# Shaping a nanobody against a Mycobacterium tuberculosis methyltransferase

A protein surface that mixes acidic side chains with nonpolar patches poses an awkward problem. Its carboxylates are costly to strip of water unless they gain polar partners, while the carbon-rich patches beside them call for close, greasy contact. Our site, on an FkbM family methyltransferase from Mycobacterium tuberculosis, spreads this mixture over helices, strands and loops.

Target sequence: MQRSASTDPLWECRRCALGDVDGTISINVAGNEGASSSVLPMLKRHQDAFPPANYVGAQRVPIHRLDSVAADVLRPNDIAFLKIDVQGFEKQVIAGGDSTVHDRCVGMQLELSFQPLYEGGMLIREALDLVDSLGFTLSGLQPGFTDPRNGRMLQADGIFFRGSD

Starting nanobody (VHH): QVQLVESGGGLVRTGGSLRLSCAASGSILRRYRLKWYRQAPGLQREWIATIRKILSNDYASSVEGRFTGSRENEETVYLYLNNLEPEDTAVYYCEVSSFRRRRTYWGQGTQVTVSS

All structures and outcomes here are computed, not measured in an experiment. Numbering runs sequentially along each chain, without an antibody scheme. Headings and mutations refer to the binder, whose binding loops are CDR1, CDR2 and CDR3. Each candidate is made from the best design so far and compared with it.

## 1. Arg33 and Ile54

What do tyrosine in place of Arg33 and asparagine in place of Ile54 do to predicted binding? It becomes much weaker.

Arg33, in CDR1, forms a salt bridge with target Asp98 and rests against target His102. Ile54, in CDR2, covers target Asp129, Leu130 and Ser133. The candidate has no reliable docking position, plausibly because it gives up both a charge pair and a nonpolar contact.

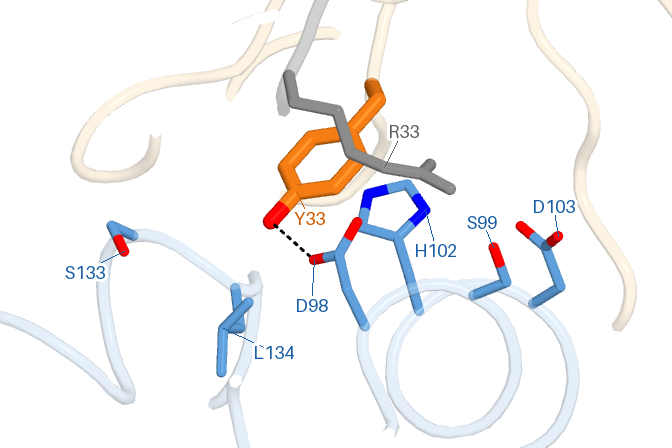
Tyrosine in place of Arg33 near target Asp98 and His102, with the old side chain gray, the new one orange and target residues blue. In every panel, a dashed line is a polar contact in that particular model; some don't hold up in repeat predictions, and the text doesn't count them.

## 2. Leu55 and Arg101

Should you prioritize isoleucine in place of Leu55 with asparagine in place of Arg101? No, predicted binding falls.

Leu55, in CDR2, nestles against the helical target residues Lys91, Ala95 and Leu130, while Arg101, in CDR3, pairs with target Asp165. Isoleucine branches nearer the backbone and may fit less well, but the model cannot place this candidate with certainty.

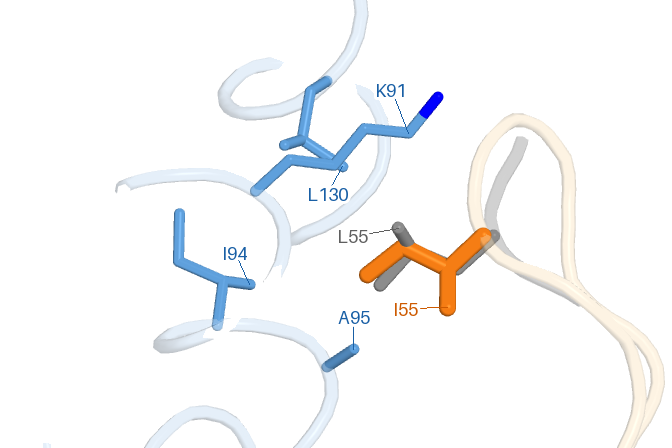
Isoleucine in place of Leu55 near target Lys91, Ala95 and Leu130.

## 3. Leu55 and Ser98

True or false: arginine in place of Leu55 with glycine in place of Ser98 favors predicted binding. False; the pair strongly disfavors it.

No dependable complex emerges. Arginine would bring a positive charge to a largely nonpolar patch beside target Lys91, and glycine cannot make the side-chain hydrogen bond from CDR3's Ser98 to target Asp165.

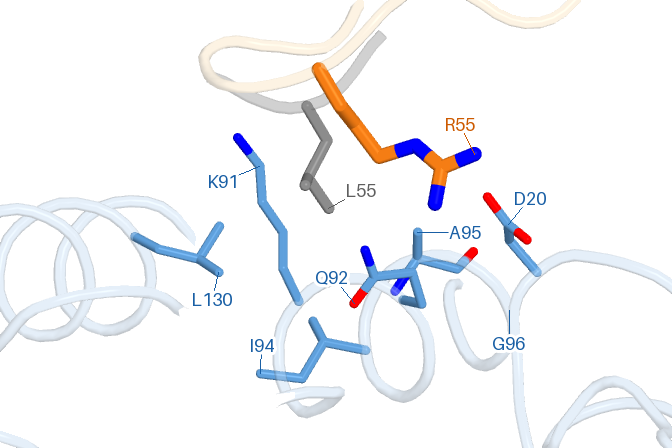
Arginine in place of Leu55, laid onto the earlier design's pose, near target Lys91, Ala95 and Leu130.

## 4. Phe99 and Arg100

Do glutamine in place of Phe99 and aspartate in place of Arg100 make a weaker binder? Yes, the prediction is weaker.

Phe99, in CDR3, spreads across target Ile79, Asp103, Arg104, Cys105, Val106 and Arg162. Glutamine keeps only the Arg162 contact and a hydrogen bond to the Asp103 backbone, probably poor compensation for a broad ring. Asp100 stays against target Arg162 and Gly163 but loses arginine's hydrogen bond to the Gly163 backbone.

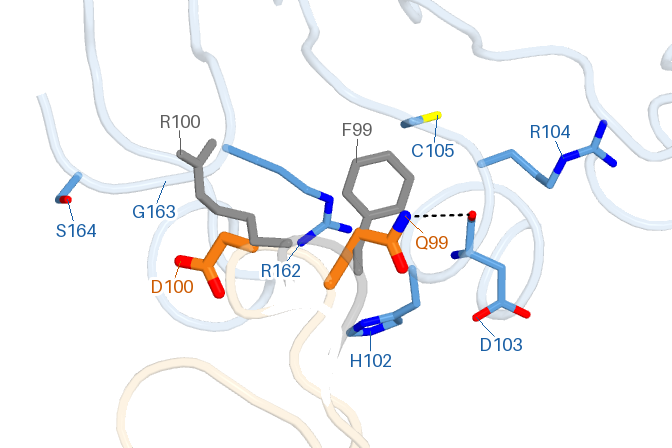
Glutamine in place of Phe99 and aspartate in place of Arg100 near target Asp103, Arg162 and Gly163.

## 5. Phe99 and Arg101

With asparagine in place of Phe99 and lysine in place of Arg101, is predicted binding stronger or weaker? Much weaker.

Lysine preserves the charge that faces target Asp165, whereas asparagine is small and polar. Losing the ring's broad contact is the likelier cause, though the docking is too uncertain to confirm it.

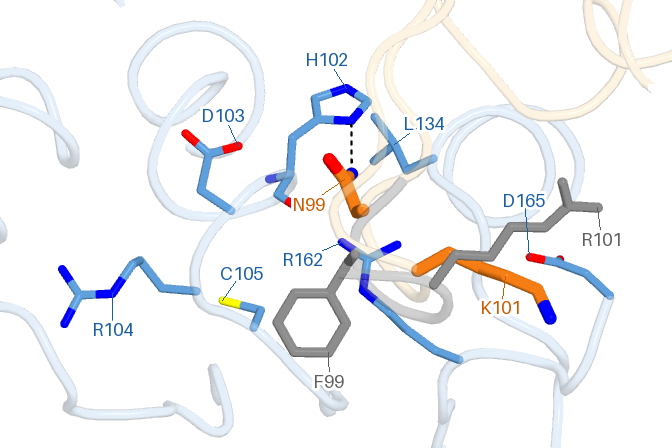
Asparagine in place of Phe99 and lysine in place of Arg101 near target Arg104, Arg162 and Asp165.

## 6. Tyr32 and Arg52

Is the binder improved by phenylalanine in place of Tyr32 and serine in place of Arg52? It appears not; predicted binding worsens sharply.

Tyr32, in CDR1, hydrogen-bonds to target Asp165, and Arg52, in CDR2, forms a salt bridge with target Asp98. Removing the hydroxyl and the charge may leave both acids short of partners. The candidate finds no convincing pose.

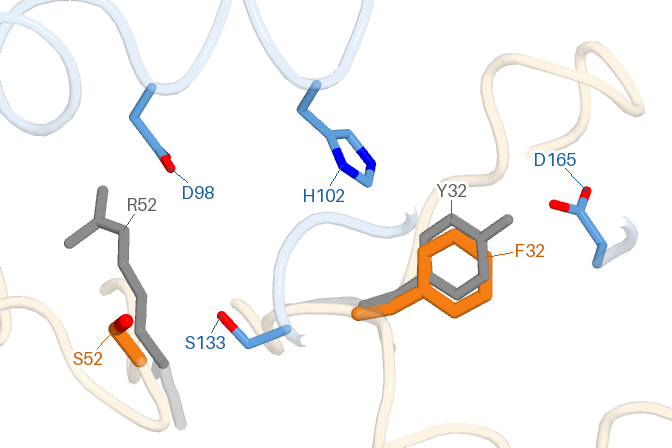
Phenylalanine in place of Tyr32 and serine in place of Arg52 near target Asp165 and Asp98.

## 7. Arg31 and Arg52

How do asparagine in place of Arg31 and tyrosine in place of Arg52 affect predicted binding? It becomes far weaker.

Arg31, in CDR1, pairs with target Asp132, lies against Gly135, and hydrogen-bonds to Thr137 and the Phe136 backbone. Neither replacement is charged, so two salt bridges are forfeited, which may explain why no clear binding mode remains.

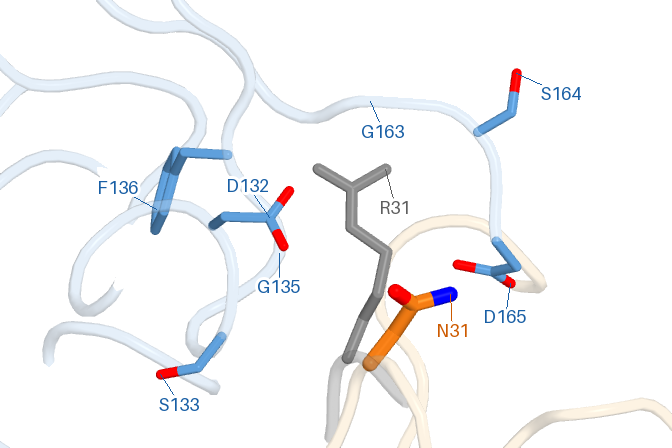
Asparagine in place of Arg31, laid onto the earlier design's pose, near target Asp132, Gly135 and Phe136.

## 8. Arg31 and Arg102

Is histidine in place of Arg31 with methionine in place of Arg102 worth prioritizing? No, binding is predicted to fall.

The placement is again uncertain. The binder's Arg102, in CDR3, only grazes target Ile79, so suspicion falls on histidine, which is shorter than arginine and usually uncharged.

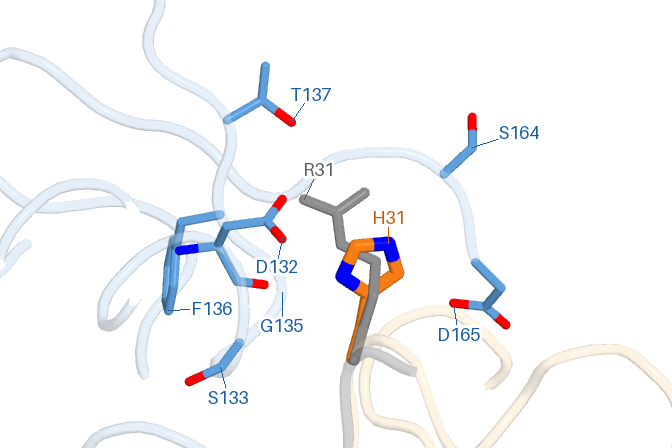
Histidine in place of Arg31 near target Asp132, Phe136 and Thr137.

## 9. Ser98 and Arg102

True or false: aspartate in place of Ser98 with tyrosine in place of Arg102 helps predicted binding. False; it hurts considerably.

Aspartate would face target Asp165 where serine offered a hydrogen bond, and tyrosine removes a positive charge from the same loop. Repulsion is a reasonable guess, but there is no trustworthy pose to check.

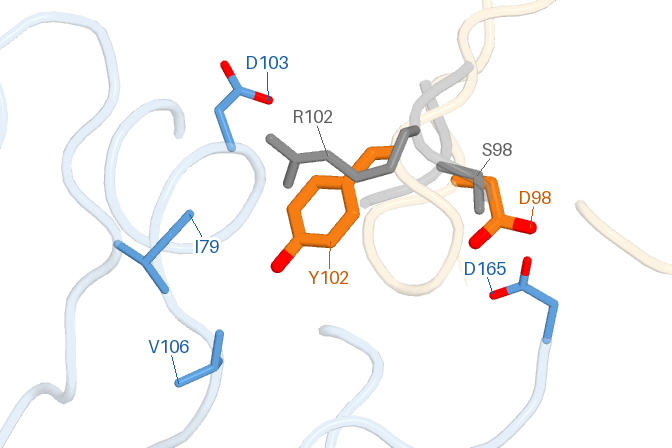
Aspartate in place of Ser98 and tyrosine in place of Arg102, laid onto the earlier design's pose, near target Asp165 and Ile79.

## 10. Ile54 and Asp58

Would methionine in place of both Ile54 and Asp58 weaken the binder? No, it is predicted to bind more strongly.

Met54 keeps target Asp129 and Leu130 while letting go of Ser133. In CDR2, Asp58 had no lasting contact, but Met58 rests against target Asp98, so removing a negative charge near that acid may help.

Elsewhere, Arg33 gains a salt bridge to target Asp103, and Arg52 reaches target Ala95 and hydrogen-bonds to its backbone. Arg31 loses its bond to target Thr137, and Arg101 lies less snugly against target Asp165. Both methionines carry forward in the best design so far.

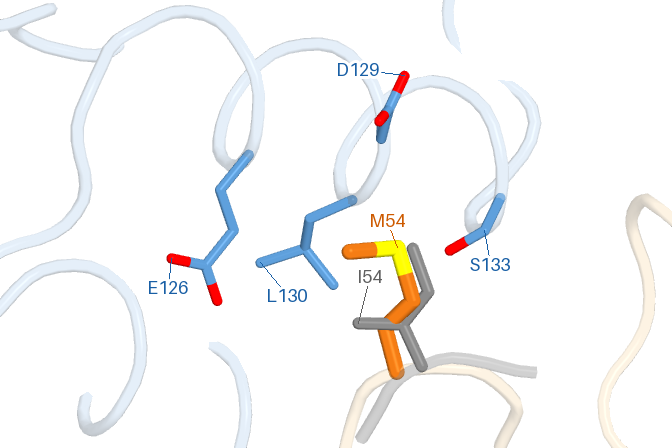
Methionine in place of Ile54 near target Asp129, Leu130 and Ser133.

## 11. Tyr32 and Arg100

Is the candidate with histidine in place of Tyr32 and tyrosine in place of Arg100 stronger or weaker? Stronger, by prediction.

Tyr32 by now only skims target Ser133 and Asp165. The more compact histidine settles against Asp165 and hydrogen-bonds to it. Arg100 lay against target Ser164 and Asp165, while tyrosine covers Gly163 and Ser164, perhaps because a flat ring suits these small loop residues.

Arg31 also gains hydrogen bonds to target Thr137 and the Asp132 backbone, and Arg33 gains one to target His102. The credit cannot be divided, and both mutations join the best design so far.

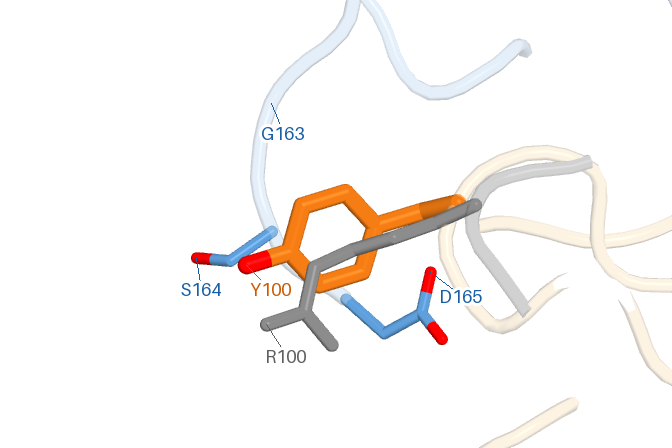
Tyrosine in place of Arg100 near target Gly163, Ser164 and Asp165.

## 12. Leu55 and Ser98

Do glutamate in place of Leu55 and alanine in place of Ser98 improve the binder? Apparently not; predicted binding is much worse.

The model loses any firm placement. Ser98 now hardly meets target Asp165, so the likelier problem is a carboxylate where leucine covered target Ala95 and Leu130, even with Lys91 nearby.

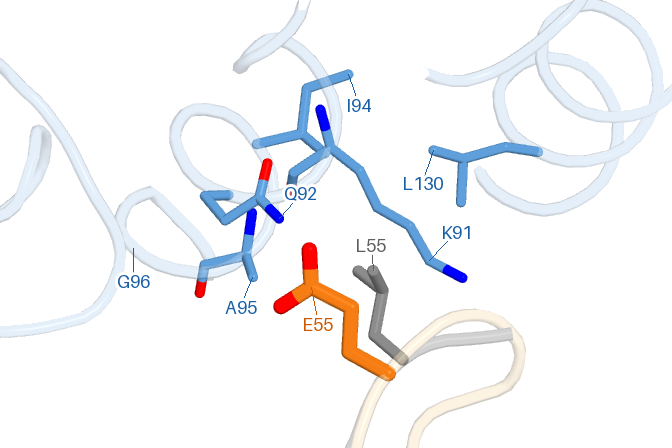
Glutamate in place of Leu55, laid onto the earlier design's pose, near target Lys91, Ala95 and Leu130.

## 13. Arg33 and Lys53

What follows from phenylalanine in place of Arg33 and glutamine in place of Lys53? Predicted binding becomes much weaker.

Phe33 still touches target Asp98 and His102, adds Leu134, and hydrogen-bonds to His102 through its backbone. However, the Asp98 salt bridge disappears, as does Met58's contact there. Gln53, in CDR2, meets target Ser133 just as lysine did. Extra nonpolar contact seems unable to replace the charge.

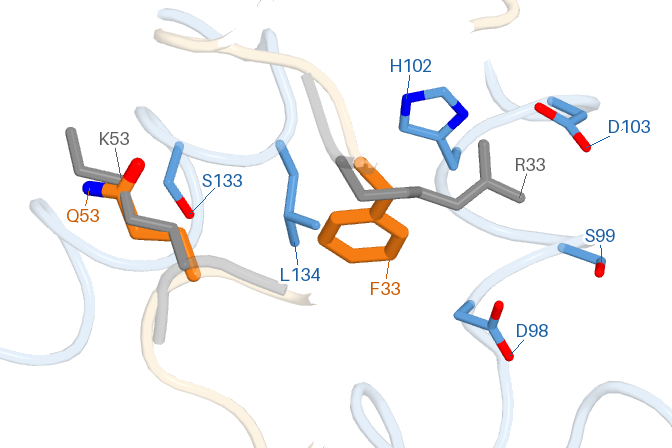
Phenylalanine in place of Arg33 and glutamine in place of Lys53 near target Asp98, His102 and Ser133.

## 14. Ser98 and Tyr100

Should tyrosine in place of Ser98 with serine in place of Tyr100 take priority? There is no particular reason; predicted binding is about unchanged.

Tyr98 leans on target Asp165 more fully than serine did, while Ser100 gives up target Gly163 and Ser164 and merely brushes Arg162 and Asp165. Phe99 gains target Cys105, but His32 and Arg31 lose hydrogen bonds. Gains and losses may cancel, and neither mutation is kept.

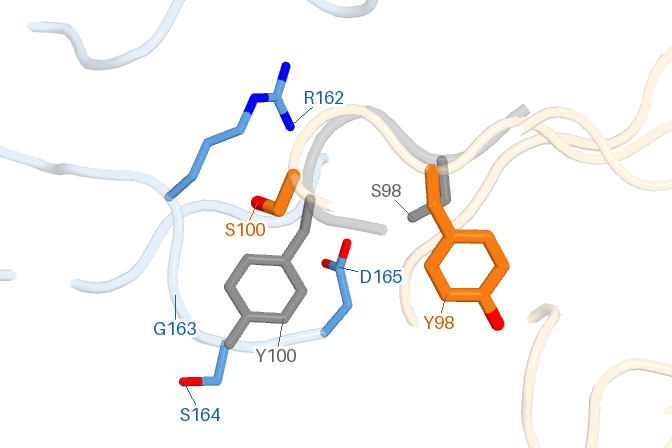
Tyrosine in place of Ser98 and serine in place of Tyr100 near target Arg162, Gly163, Ser164 and Asp165.

## 15. Arg31 and Lys53

True or false: histidine in place of Arg31 with asparagine in place of Lys53 favors predicted binding. False; it disfavors it.

Arg31 now bonds to target Thr137 and the backbones of Asp132, Gly135, Phe136 and Ser164. Histidine touches Asp132 and Gly135 but keeps only the Asp132 backbone bond. The salt bridges from Arg31 and neighboring Arg30 to that acid both vanish. Asn53 retains target Ser133, so the shrunken network probably explains the drop.

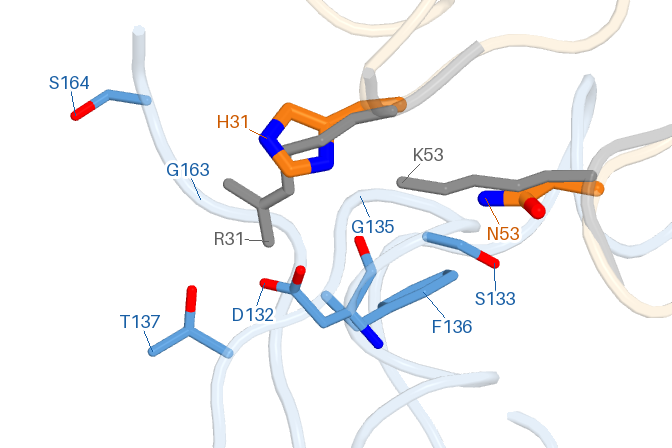
Histidine in place of Arg31 and asparagine in place of Lys53 near target Asp132, Ser133 and Gly135.

## 16. Arg31 and Arg33

Might tyrosine in place of Arg31 and phenylalanine in place of Arg33 make a weaker binder? Yes, far weaker in the prediction.

Neutral rings cannot form the arginines' salt bridges to target Asp132 and Asp98. That double loss probably accounts for the lack of a credible complex.

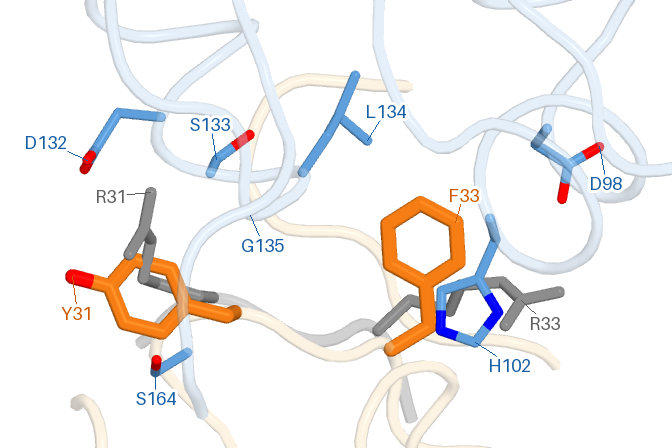
Tyrosine in place of Arg31 and phenylalanine in place of Arg33 near target Asp132, Asp98 and His102.

## 17. Ile28 and Arg101

Is predicted binding stronger or weaker with tyrosine in place of Ile28 and glutamine in place of Arg101? Neither; it is about on par.

Position 28, in CDR1, only grazes target Asp165 with either side chain. Gln101 gives up the Asp165 salt bridge for a faint touch, suggesting that this bridge is dispensable here. Small shifts may compensate: Phe99 gains target Cys105, and Tyr100 trades target Gly163 for a bond to the Arg162 backbone, although Arg31 loses its bond to target Ser164. Neither mutation is kept.

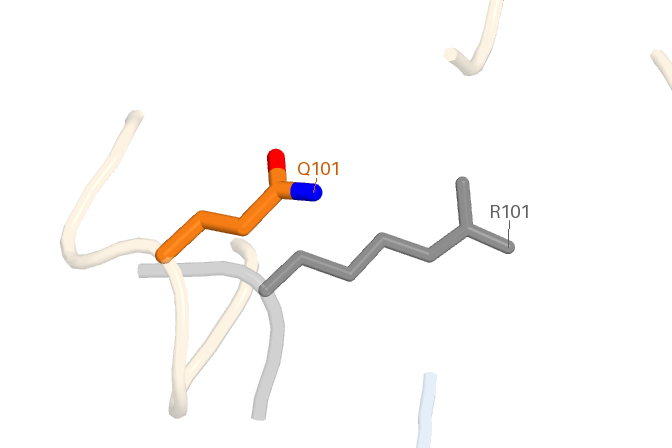
Glutamine in place of Arg101, with the old binder laid onto the new pose and no target residue close enough to draw.

## 18. Arg31 and Tyr100

Is the binder improved by methionine in place of Arg31 and phenylalanine in place of Tyr100? It appears not; predicted binding worsens.

Methionine is long but lacks arginine's charge and hydrogen-bond donors, and it holds no lasting contact. Arg30 also loses its salt bridge to target Asp132. Phe100 keeps target Ser164 but not Gly163, probably the smaller loss.

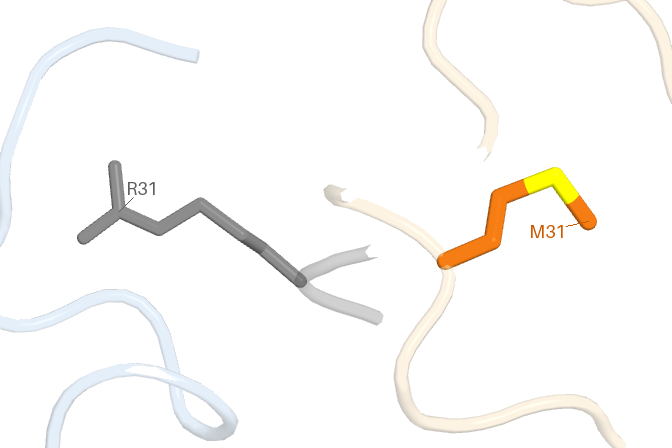
Methionine in place of Arg31, with the old binder laid onto the new pose and no target residue close enough to draw.

## What this target wants

The best design overall is candidate 11, with His32, Met54, Met58 and Tyr100. It has a confidently modelled interface and is predicted to bind far better than the starting nanobody.

Final sequence: QVQLVESGGGLVRTGGSLRLSCAASGSILRRHRLKWYRQAPGLQREWIATIRKMLSNMYASSVEGRFTGSRENEETVYLYLNNLEPEDTAVYYCEVSSFYRRRTYWGQGTQVTVSS

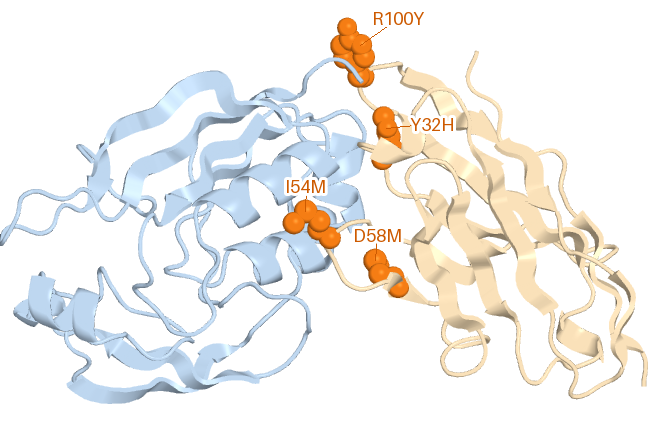
The whole final complex, with the target pale blue, the binder pale orange and the side chains that differ from the start as orange spheres.

Mutations always came in pairs, so preferences at single positions are inferences. The predictions favor arginine at binder positions 31, 33 and 52. Arg31, supported by Arg30, grips target Asp132 and nearby backbone, while Arg33 and Arg52 share target Asp98.

They also favor nonpolar side chains beside those charges: Met54 and Leu55 over target Leu130, Met58 against target Asp98, and Phe99 across target Asp103, Arg104, Val106 and Arg162. At the target's terminal loop, His32 and Tyr100 do well together, though there is some latitude at binder positions 28, 98, 100 and 101.

The predictions argue against neutral replacements for the three central arginines, charge or altered branching at binder position 55, and small polar residues in place of Phe99. Acidic residues at binder positions 98 and 100 are also best avoided.